Mutating a minibinder against L-rhamnose mutarotase

The target is L-rhamnose mutarotase from Lacipirellulaceae, possibly a single domain of the protein.

Target sequence: MGAHYGPTNPSPEEQVASGVRRFASFVELVPEQEQQYRKMHAEVWPQVVAACKRANMRNYCIWIQEIGDKKYVFRHFEYTGSDPEADFAAVAEDPTIKEQWWPLTDGCMRPVPGTPADEMWREADLAMHLP

Starting binder sequence: SSSEEKKEIKKSLEKLSNAELEKLYKELSKTAEKVSKKADKISKSIMESQEYMIKRLLKKLKSDDDSDEKAEKALRSYLAIFYFVVRENILFIN

Modelled complex:
Amino acid sequence: MGAHYGPTNPSPEEQVASGVRRFASFVELVPEQEQQYRKMHAEVWPQVVAACKRANMRNYCIWIQEIGDKKYVFRHFEYTGSDPEADFAAVAEDPTIKEQWWPLTDGCMRPVPGTPADEMWREADLAMHLP
Amino acid sequence: SSSEEKKEIKKSLEKLSNAELEKLYKELSKTAEKVSKKADKISKSIMESQEYMIKRLLKKLKSDDDSDEKAEKALRSYLAIFYFVVRENILFIN
Repeated sequence: MGAHYGPTNPSPEEQVASGVRRFASFVELVPEQEQQYRKMHAEVWPQVVAACKRANMRNYCIWIQEIGDKKYVFRHFEYTGSDPEADFAAVAEDPTIKEQWWPLTDGCMRPVPGTPADEMWREADLAMHLP
Repeated sequence: SSSEEKKEIKKSLEKLSNAELEKLYKELSKTAEKVSKKADKISKSIMESQEYMIKRLLKKLKSDDDSDEKAEKALRSYLAIFYFVVRENILFIN
């Protein structure tokens, strides 16, 4: 009952060896806050953009989709660094992100079922990558 | 500034046990209920989201009875923001 790795689904070890890891995750969007969320992401603050770039994140995409009677946010980004724990911790400790950006975006989101209690976003497994 | 106030709150929370944090949360939640009725839409949504996350973390920490550093750090982070936003909104009661 595990993952199926192959030529177009790299194992975690193969992703590390390639120098690029891909992260995908999702969360419920609070309906009353959708326009706030969209407005914030139509013009992401320069300080937030800079913090993400310093953390070796690129091709950062966010999608919004209605499923049933709820809306969800899906995100994907590539990570090109060698120490994601340190890089993601630096993002989490950026004063603008920690004290302003994330509290505002957290107000727009709710974890979906199955999300670890200490996380807002639920991670999705990589199943396929075509260069 | 508000940045320095948030740092001071977080520093104070680092001194508290999980049981003391739960007691603080319960007291803050009562105040939050009062202030949220008059809070603006954004403040209300922040308070609701932080409270949701705090409750999930408190439940996890009580049921496992083990020390989970990641969960404890997250609890303090959410509670610090919750405390700050509640305090900022107290003026609207008076």

All structures and binding effects described here are computed predictions, not measurements.

1. L57→I seems to enhance predicted affinity greatly. In the binder's third helix, L57 rests against target loop residues A117 and D118. Isoleucine keeps only D118, while binder S49 and M53 gain packing against target D106 and E119. The branched side chain may seat the helix better, though such modest shifts hardly explain so large a gain. This mutant becomes the parent.

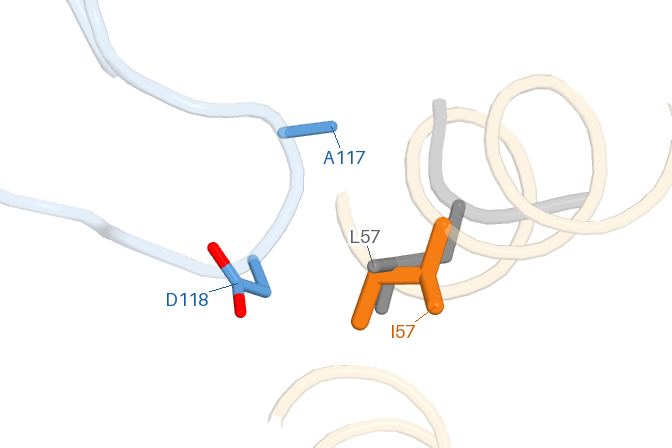
L57→I beside target A117 and D118, with the old side chain gray, the new one orange and target residues blue. Only one of the repeated predictions is pictured each time, with dashes for its possible hydrogen bonds; the description keeps to bonds found in a majority of the models.

2. With K73→G/I81→Q, the predicted affinity of the binder for the target falls. Both positions lie in the fourth helix. Glycine gives up the salt bridge from K73 to target E93, and polar glutamine only grazes target P103, whose nonpolar ring suited I81. Glycine also tends to destabilize helices. Either mutation could be responsible, and the parent stays.

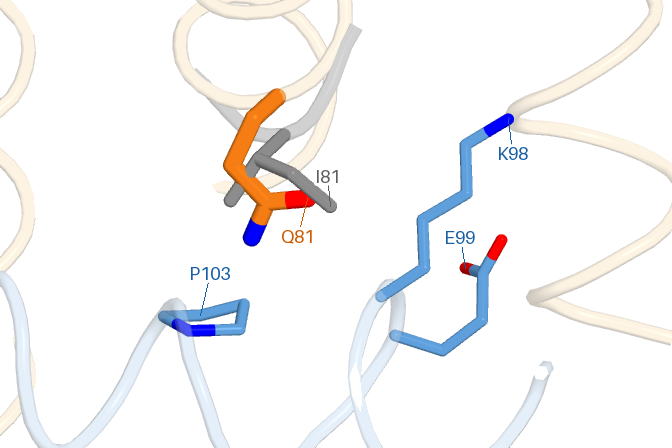
I81→Q with target K98, E99 and P103.

3. For I42→T/S45→T, the computed binding verdict is strongly unfavorable. In the third helix, position 42 loses its faint contact with target Q36, and position 45 keeps target G107 but loses Q33. Binder K6 and K41 also lose hydrogen bonds to the target backbone. Threonine branches close to the main chain and may fit poorly here, but the two effects cannot be separated. Neither mutation is kept.

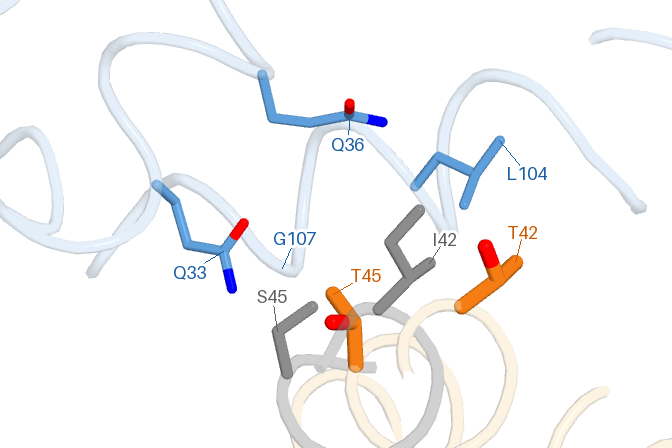
S45→T and I42→T with target Q33, Q36, L104 and G107.

4. Carrying S45→G/S77→Y, the modelled complex appears more stable than the parent's. S45 packed against target Q33 and G107, which glycine only brushes, perhaps letting the helix settle closer: the backbone of binder K41 now hydrogen-bonds to Q33, and binder I42 meets target Q36. In the fourth helix, S77 had no lasting contact, whereas tyrosine lies against target K98 and hydrogen-bonds to its backbone. Either change could outweigh the contacts lost by binder S3, K10 and K41. Both enter the parent.

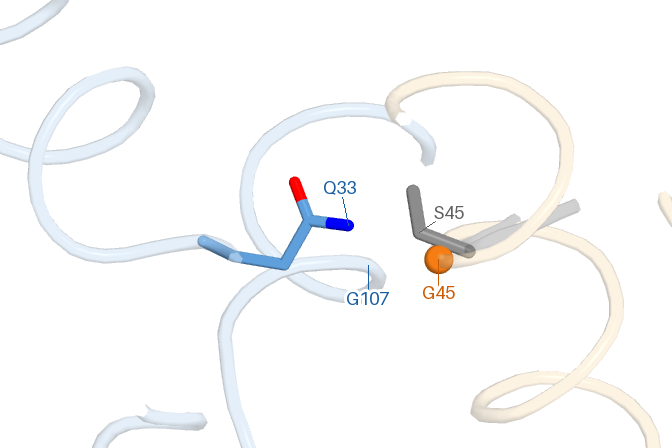
S45→G with target Q33 and G107.

5. G45→R is predicted to diminish affinity sharply. Where glycine made little contact, arginine hydrogen-bonds to target Q33 and packs against Q36. However, the binder shifts, losing the K41 backbone bond to Q33, the I42 contact with Q36 and the S49 bond to the backbone of target D106. New salt bridges from the first helix do not compensate. Position 45 probably has little room, and glycine stays.

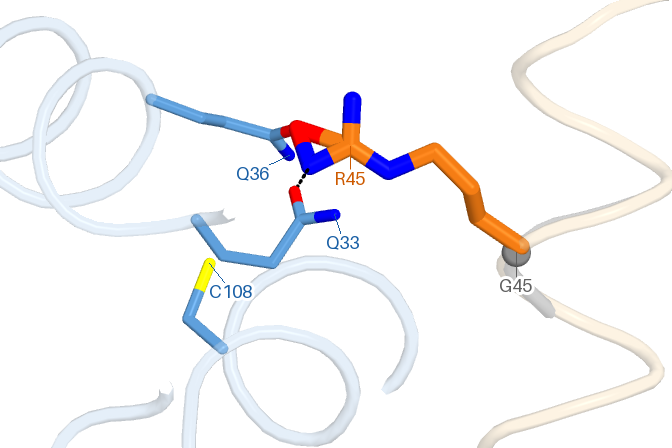
G45→R with target Q33, Q36 and C108, the old binder overlaid on the new pose.

6. With K41→S, computed affinity stays about where it was. This third-helix position hydrogen-bonds to target Q33 through its backbone, which serine can do just as well. Serine adds a side-chain bond to Q33, while binder R56 loses one to the backbone of target A117. The parent keeps lysine.

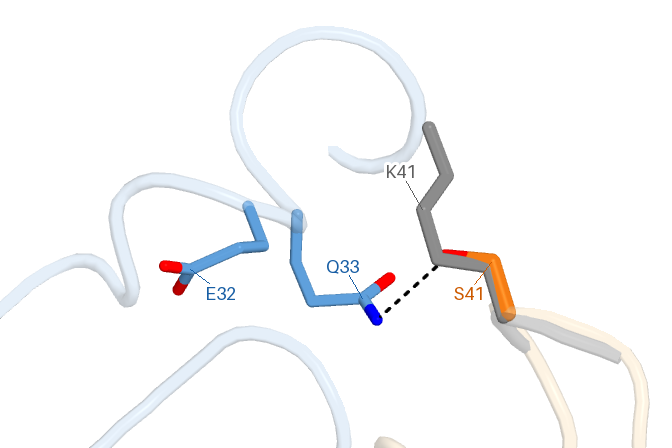
K41→S with target E32 and Q33.

7. Looking at K10→R/Y78→R, the predicted binding verdict is favorable. In the first helix, K10 sat near the like charge of target K98. Arginine remains near that charge but also packs against K98 and forms a salt bridge with target E99. In the fourth helix, Y78 only skimmed target D106 and D118, whereas R78 forms a salt bridge with D106, which also gains a hydrogen bond from binder Q50. Pairing arginines with acidic residues plausibly explains the gain, though their shares are unknown. Both are carried forward.

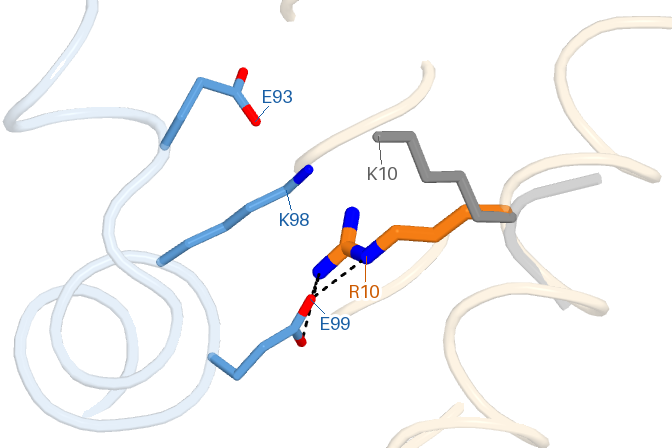
K10→R with target E93, K98 and E99.

8. Carrying K11→A, the complex is predicted to be about as stable as the parent's. Neither side chain at this first-helix position holds a contact with the target. Binder I46 picks up packing against target L104 without evident benefit, and the mutation is set aside.

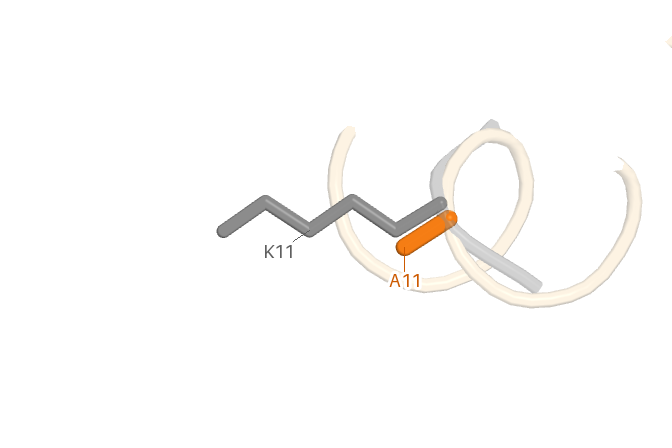
K11→A, with no target residue near enough to draw.

9. I42→V/A71→Q seems to weaken predicted binding severely. The shorter valine loses the packing of I42 against target Q36 and instead hydrogen-bonds to Q33 through its backbone. Position 71, in the fourth helix, scarcely reaches target D118 before or after, yet binder K70 stops packing on D118 and M53 on target E119. The larger glutamine may disturb the fit against this loop, but the pair does not isolate that effect. The parent stands.

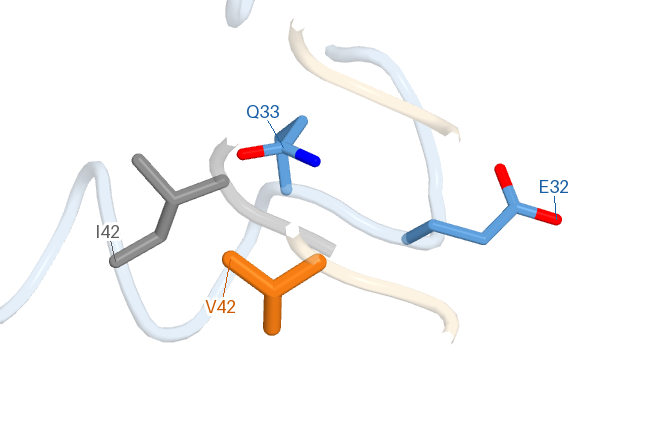
I42→V with target E32 and Q33, the old binder overlaid on the new pose.

10. With K62→E, predicted affinity is essentially unchanged. This third-helix position has no stable contact with the target as either lysine or glutamate, which probably explains why reversing its charge matters so little. K62 is retained.

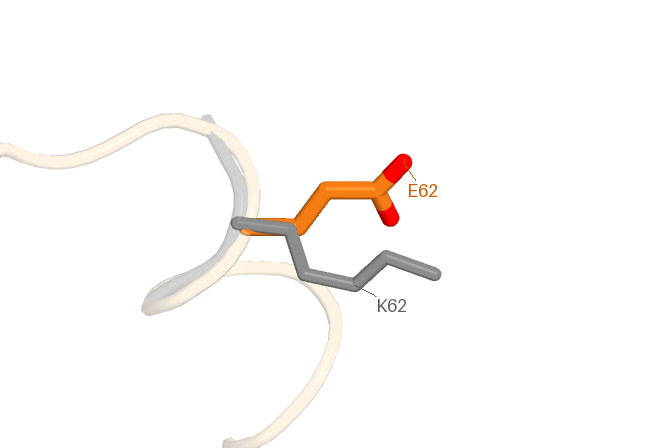
K62→E, with no target residue in range.

11. For D68→T, the computed verdict on binding is neutral. D68 sits in a binder loop near the like charge of target D118. Threonine removes that pairing, while binder K70 gains packing on target E119 and the backbone of binder A71 bonds to D118. The repulsion was presumably weak, and D68 stays.

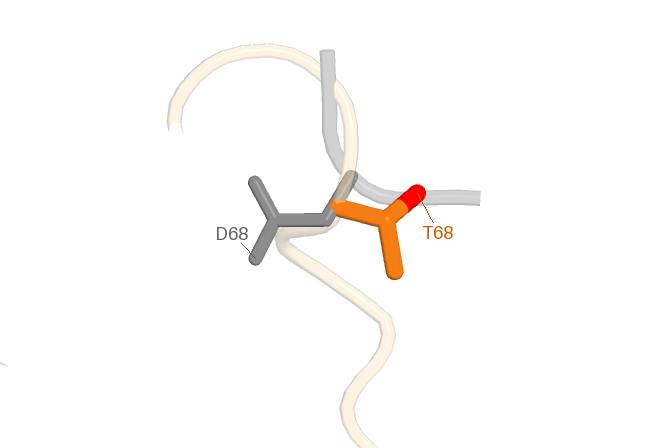
D68→T, with no target residue close enough to show.

12. Carrying Y77→M, the modelled complex appears less stable than the parent's. Tyrosine packed against target K98 and hydrogen-bonded to its backbone. Methionine has no hydroxyl to offer and makes no lasting contact, so the lost grip on K98 may contribute. The parent keeps tyrosine.

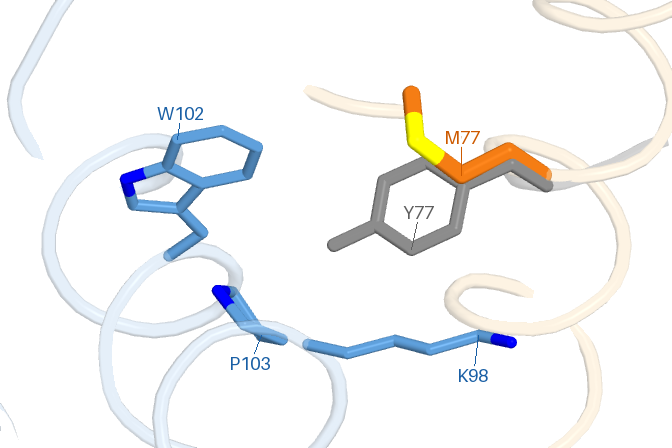
Y77→M with target K98, W102 and P103.

13. Y77→N seems to leave predicted affinity intact. Asparagine also gives up the packing and hydrogen bond, only grazing target K98, and binder Q50 loses its bond to target D106. The tyrosine's contacts therefore cannot alone explain the methionine result. A polar group may suit this site, though the contacts do not settle it. Y77 remains.

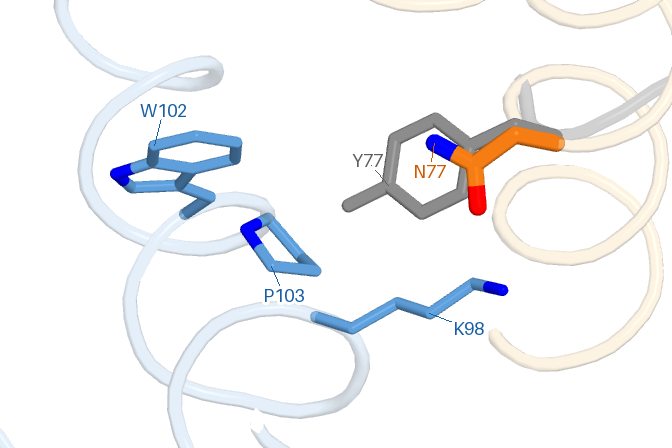
Y77→N with target K98, W102 and P103.

14. With E14→A/Y52→I, computed affinity holds roughly level. Position 14, in the first helix, has no persistent target contact either way. In the third helix, isoleucine packs against target R110 and P111 as tyrosine did, suggesting that nonpolar bulk is enough without an aromatic ring. Neither mutation is adopted.

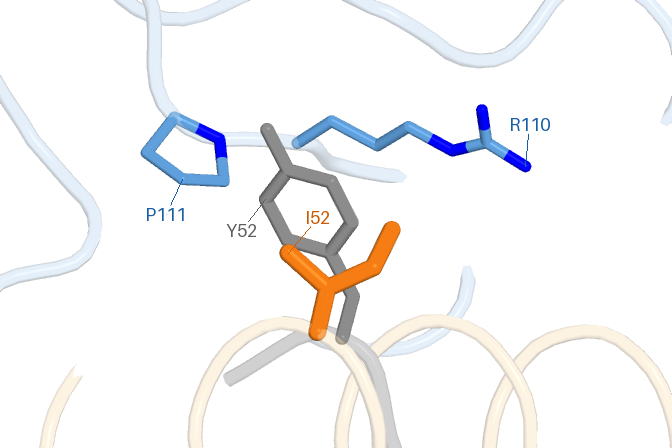
Y52→I with target R110 and P111.

15. Looking at K70→Q, the predicted effect on binding is neutral. From the fourth helix, lysine forms salt bridges with target D118 and E119. Glutamine replaces these with hydrogen bonds and still packs against D118, so a long hydrogen-bond donor apparently suffices without the charge. The parent is unchanged.

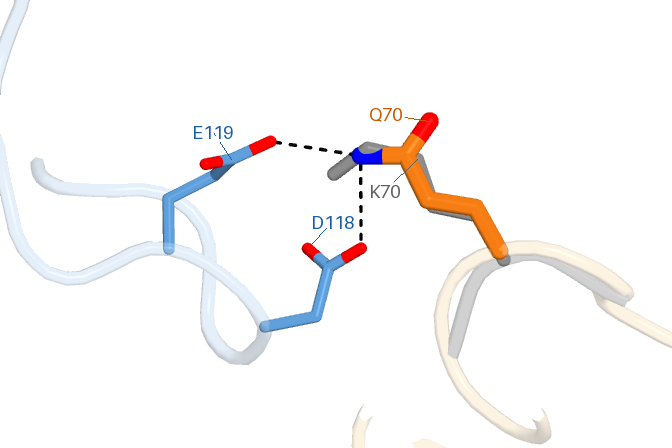
K70→Q with target D118 and E119.

16. Carrying K41→M, the computed complex appears as stable as the parent's. Methionine loses the lysine's packing against target Q33 but preserves the backbone hydrogen bond. As with serine, the side chain seems to matter little while that bond survives. K41 stays.

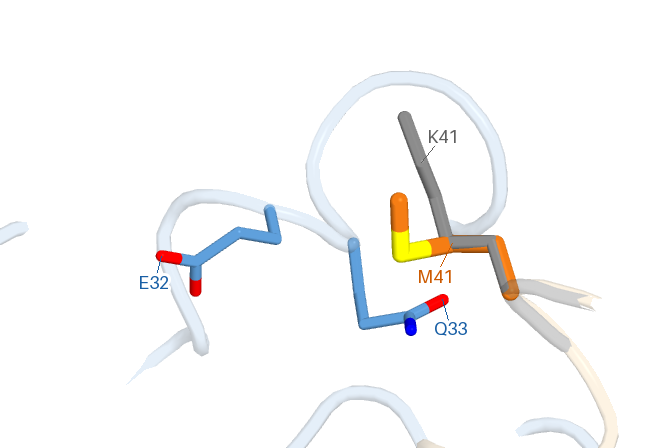
K41→M with target E32 and Q33.

17. I42→V/E51→A seems to leave modelled affinity much the same. Valine trades firm packing on target Q36 for glancing contacts with Q33, Q36 and L104, and third-helix position 51 holds no contact before or after. Since valine is tolerated here, the drop in mutant 9 more likely reflects A71→Q or that particular combination. The parent is retained.

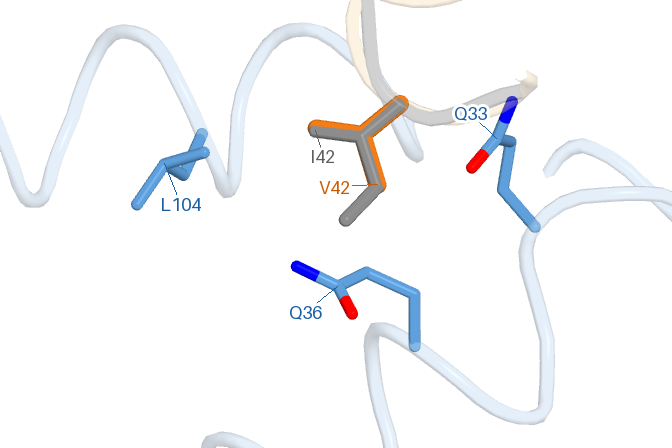
I42→V with target Q33, Q36 and L104.

The best design overall is mutant 7, which carries K10→R/S45→G/L57→I/S77→Y/Y78→R. It is predicted to bind far better than the starting design, and its interface is modelled with confidence.

Final binder sequence: SSSEEKKEIRKSLEKLSNAELEKLYKELSKTAEKVSKKADKISKGIMESQEYMIKRILKKLKSDDDSDEKAEKALRYRLAIFYFVVRENILFIN

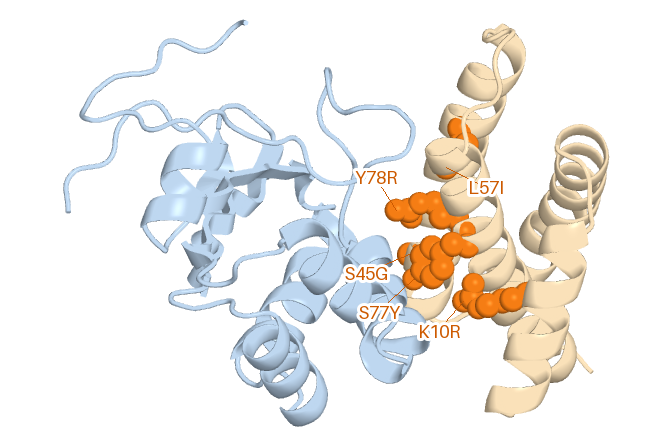
The final complex, with the target pale blue, the binder pale orange and side chains that differ from the start as orange spheres.

Against this target, the predictions favor a third helix that runs from target Q33 and Q36, past P103 and D106, to the loop spanning R110 to M120. Along that loop they favor isoleucine over leucine at binder position 57, the one gain traced to a single mutation, and tyrosine or isoleucine at 52. Binder I46, S49, M53, R56 and K60 supply further packing and hydrogen bonds, though none was varied. Near target Q33, they favor a very small residue at 45 and a backbone hydrogen bond from 41, whose side chain can vary.

The predictions also favor donors facing the target's acidic residues: arginine at 10 for E99 and at 78 for D106, tested only together, and lysine or glutamine at 70 for D118 and E119. Tyrosine or asparagine suits position 77, beside target K98. The substitutions tried at 11, 14, 51, 62 and 68 make little predicted difference.

The changes to avoid, by these predictions, are arginine at 45 and methionine at 77. Threonines at 42 and 45, glutamine at 71, and the joint loss of K73 and I81 are also suspect, though each comes from a double mutant.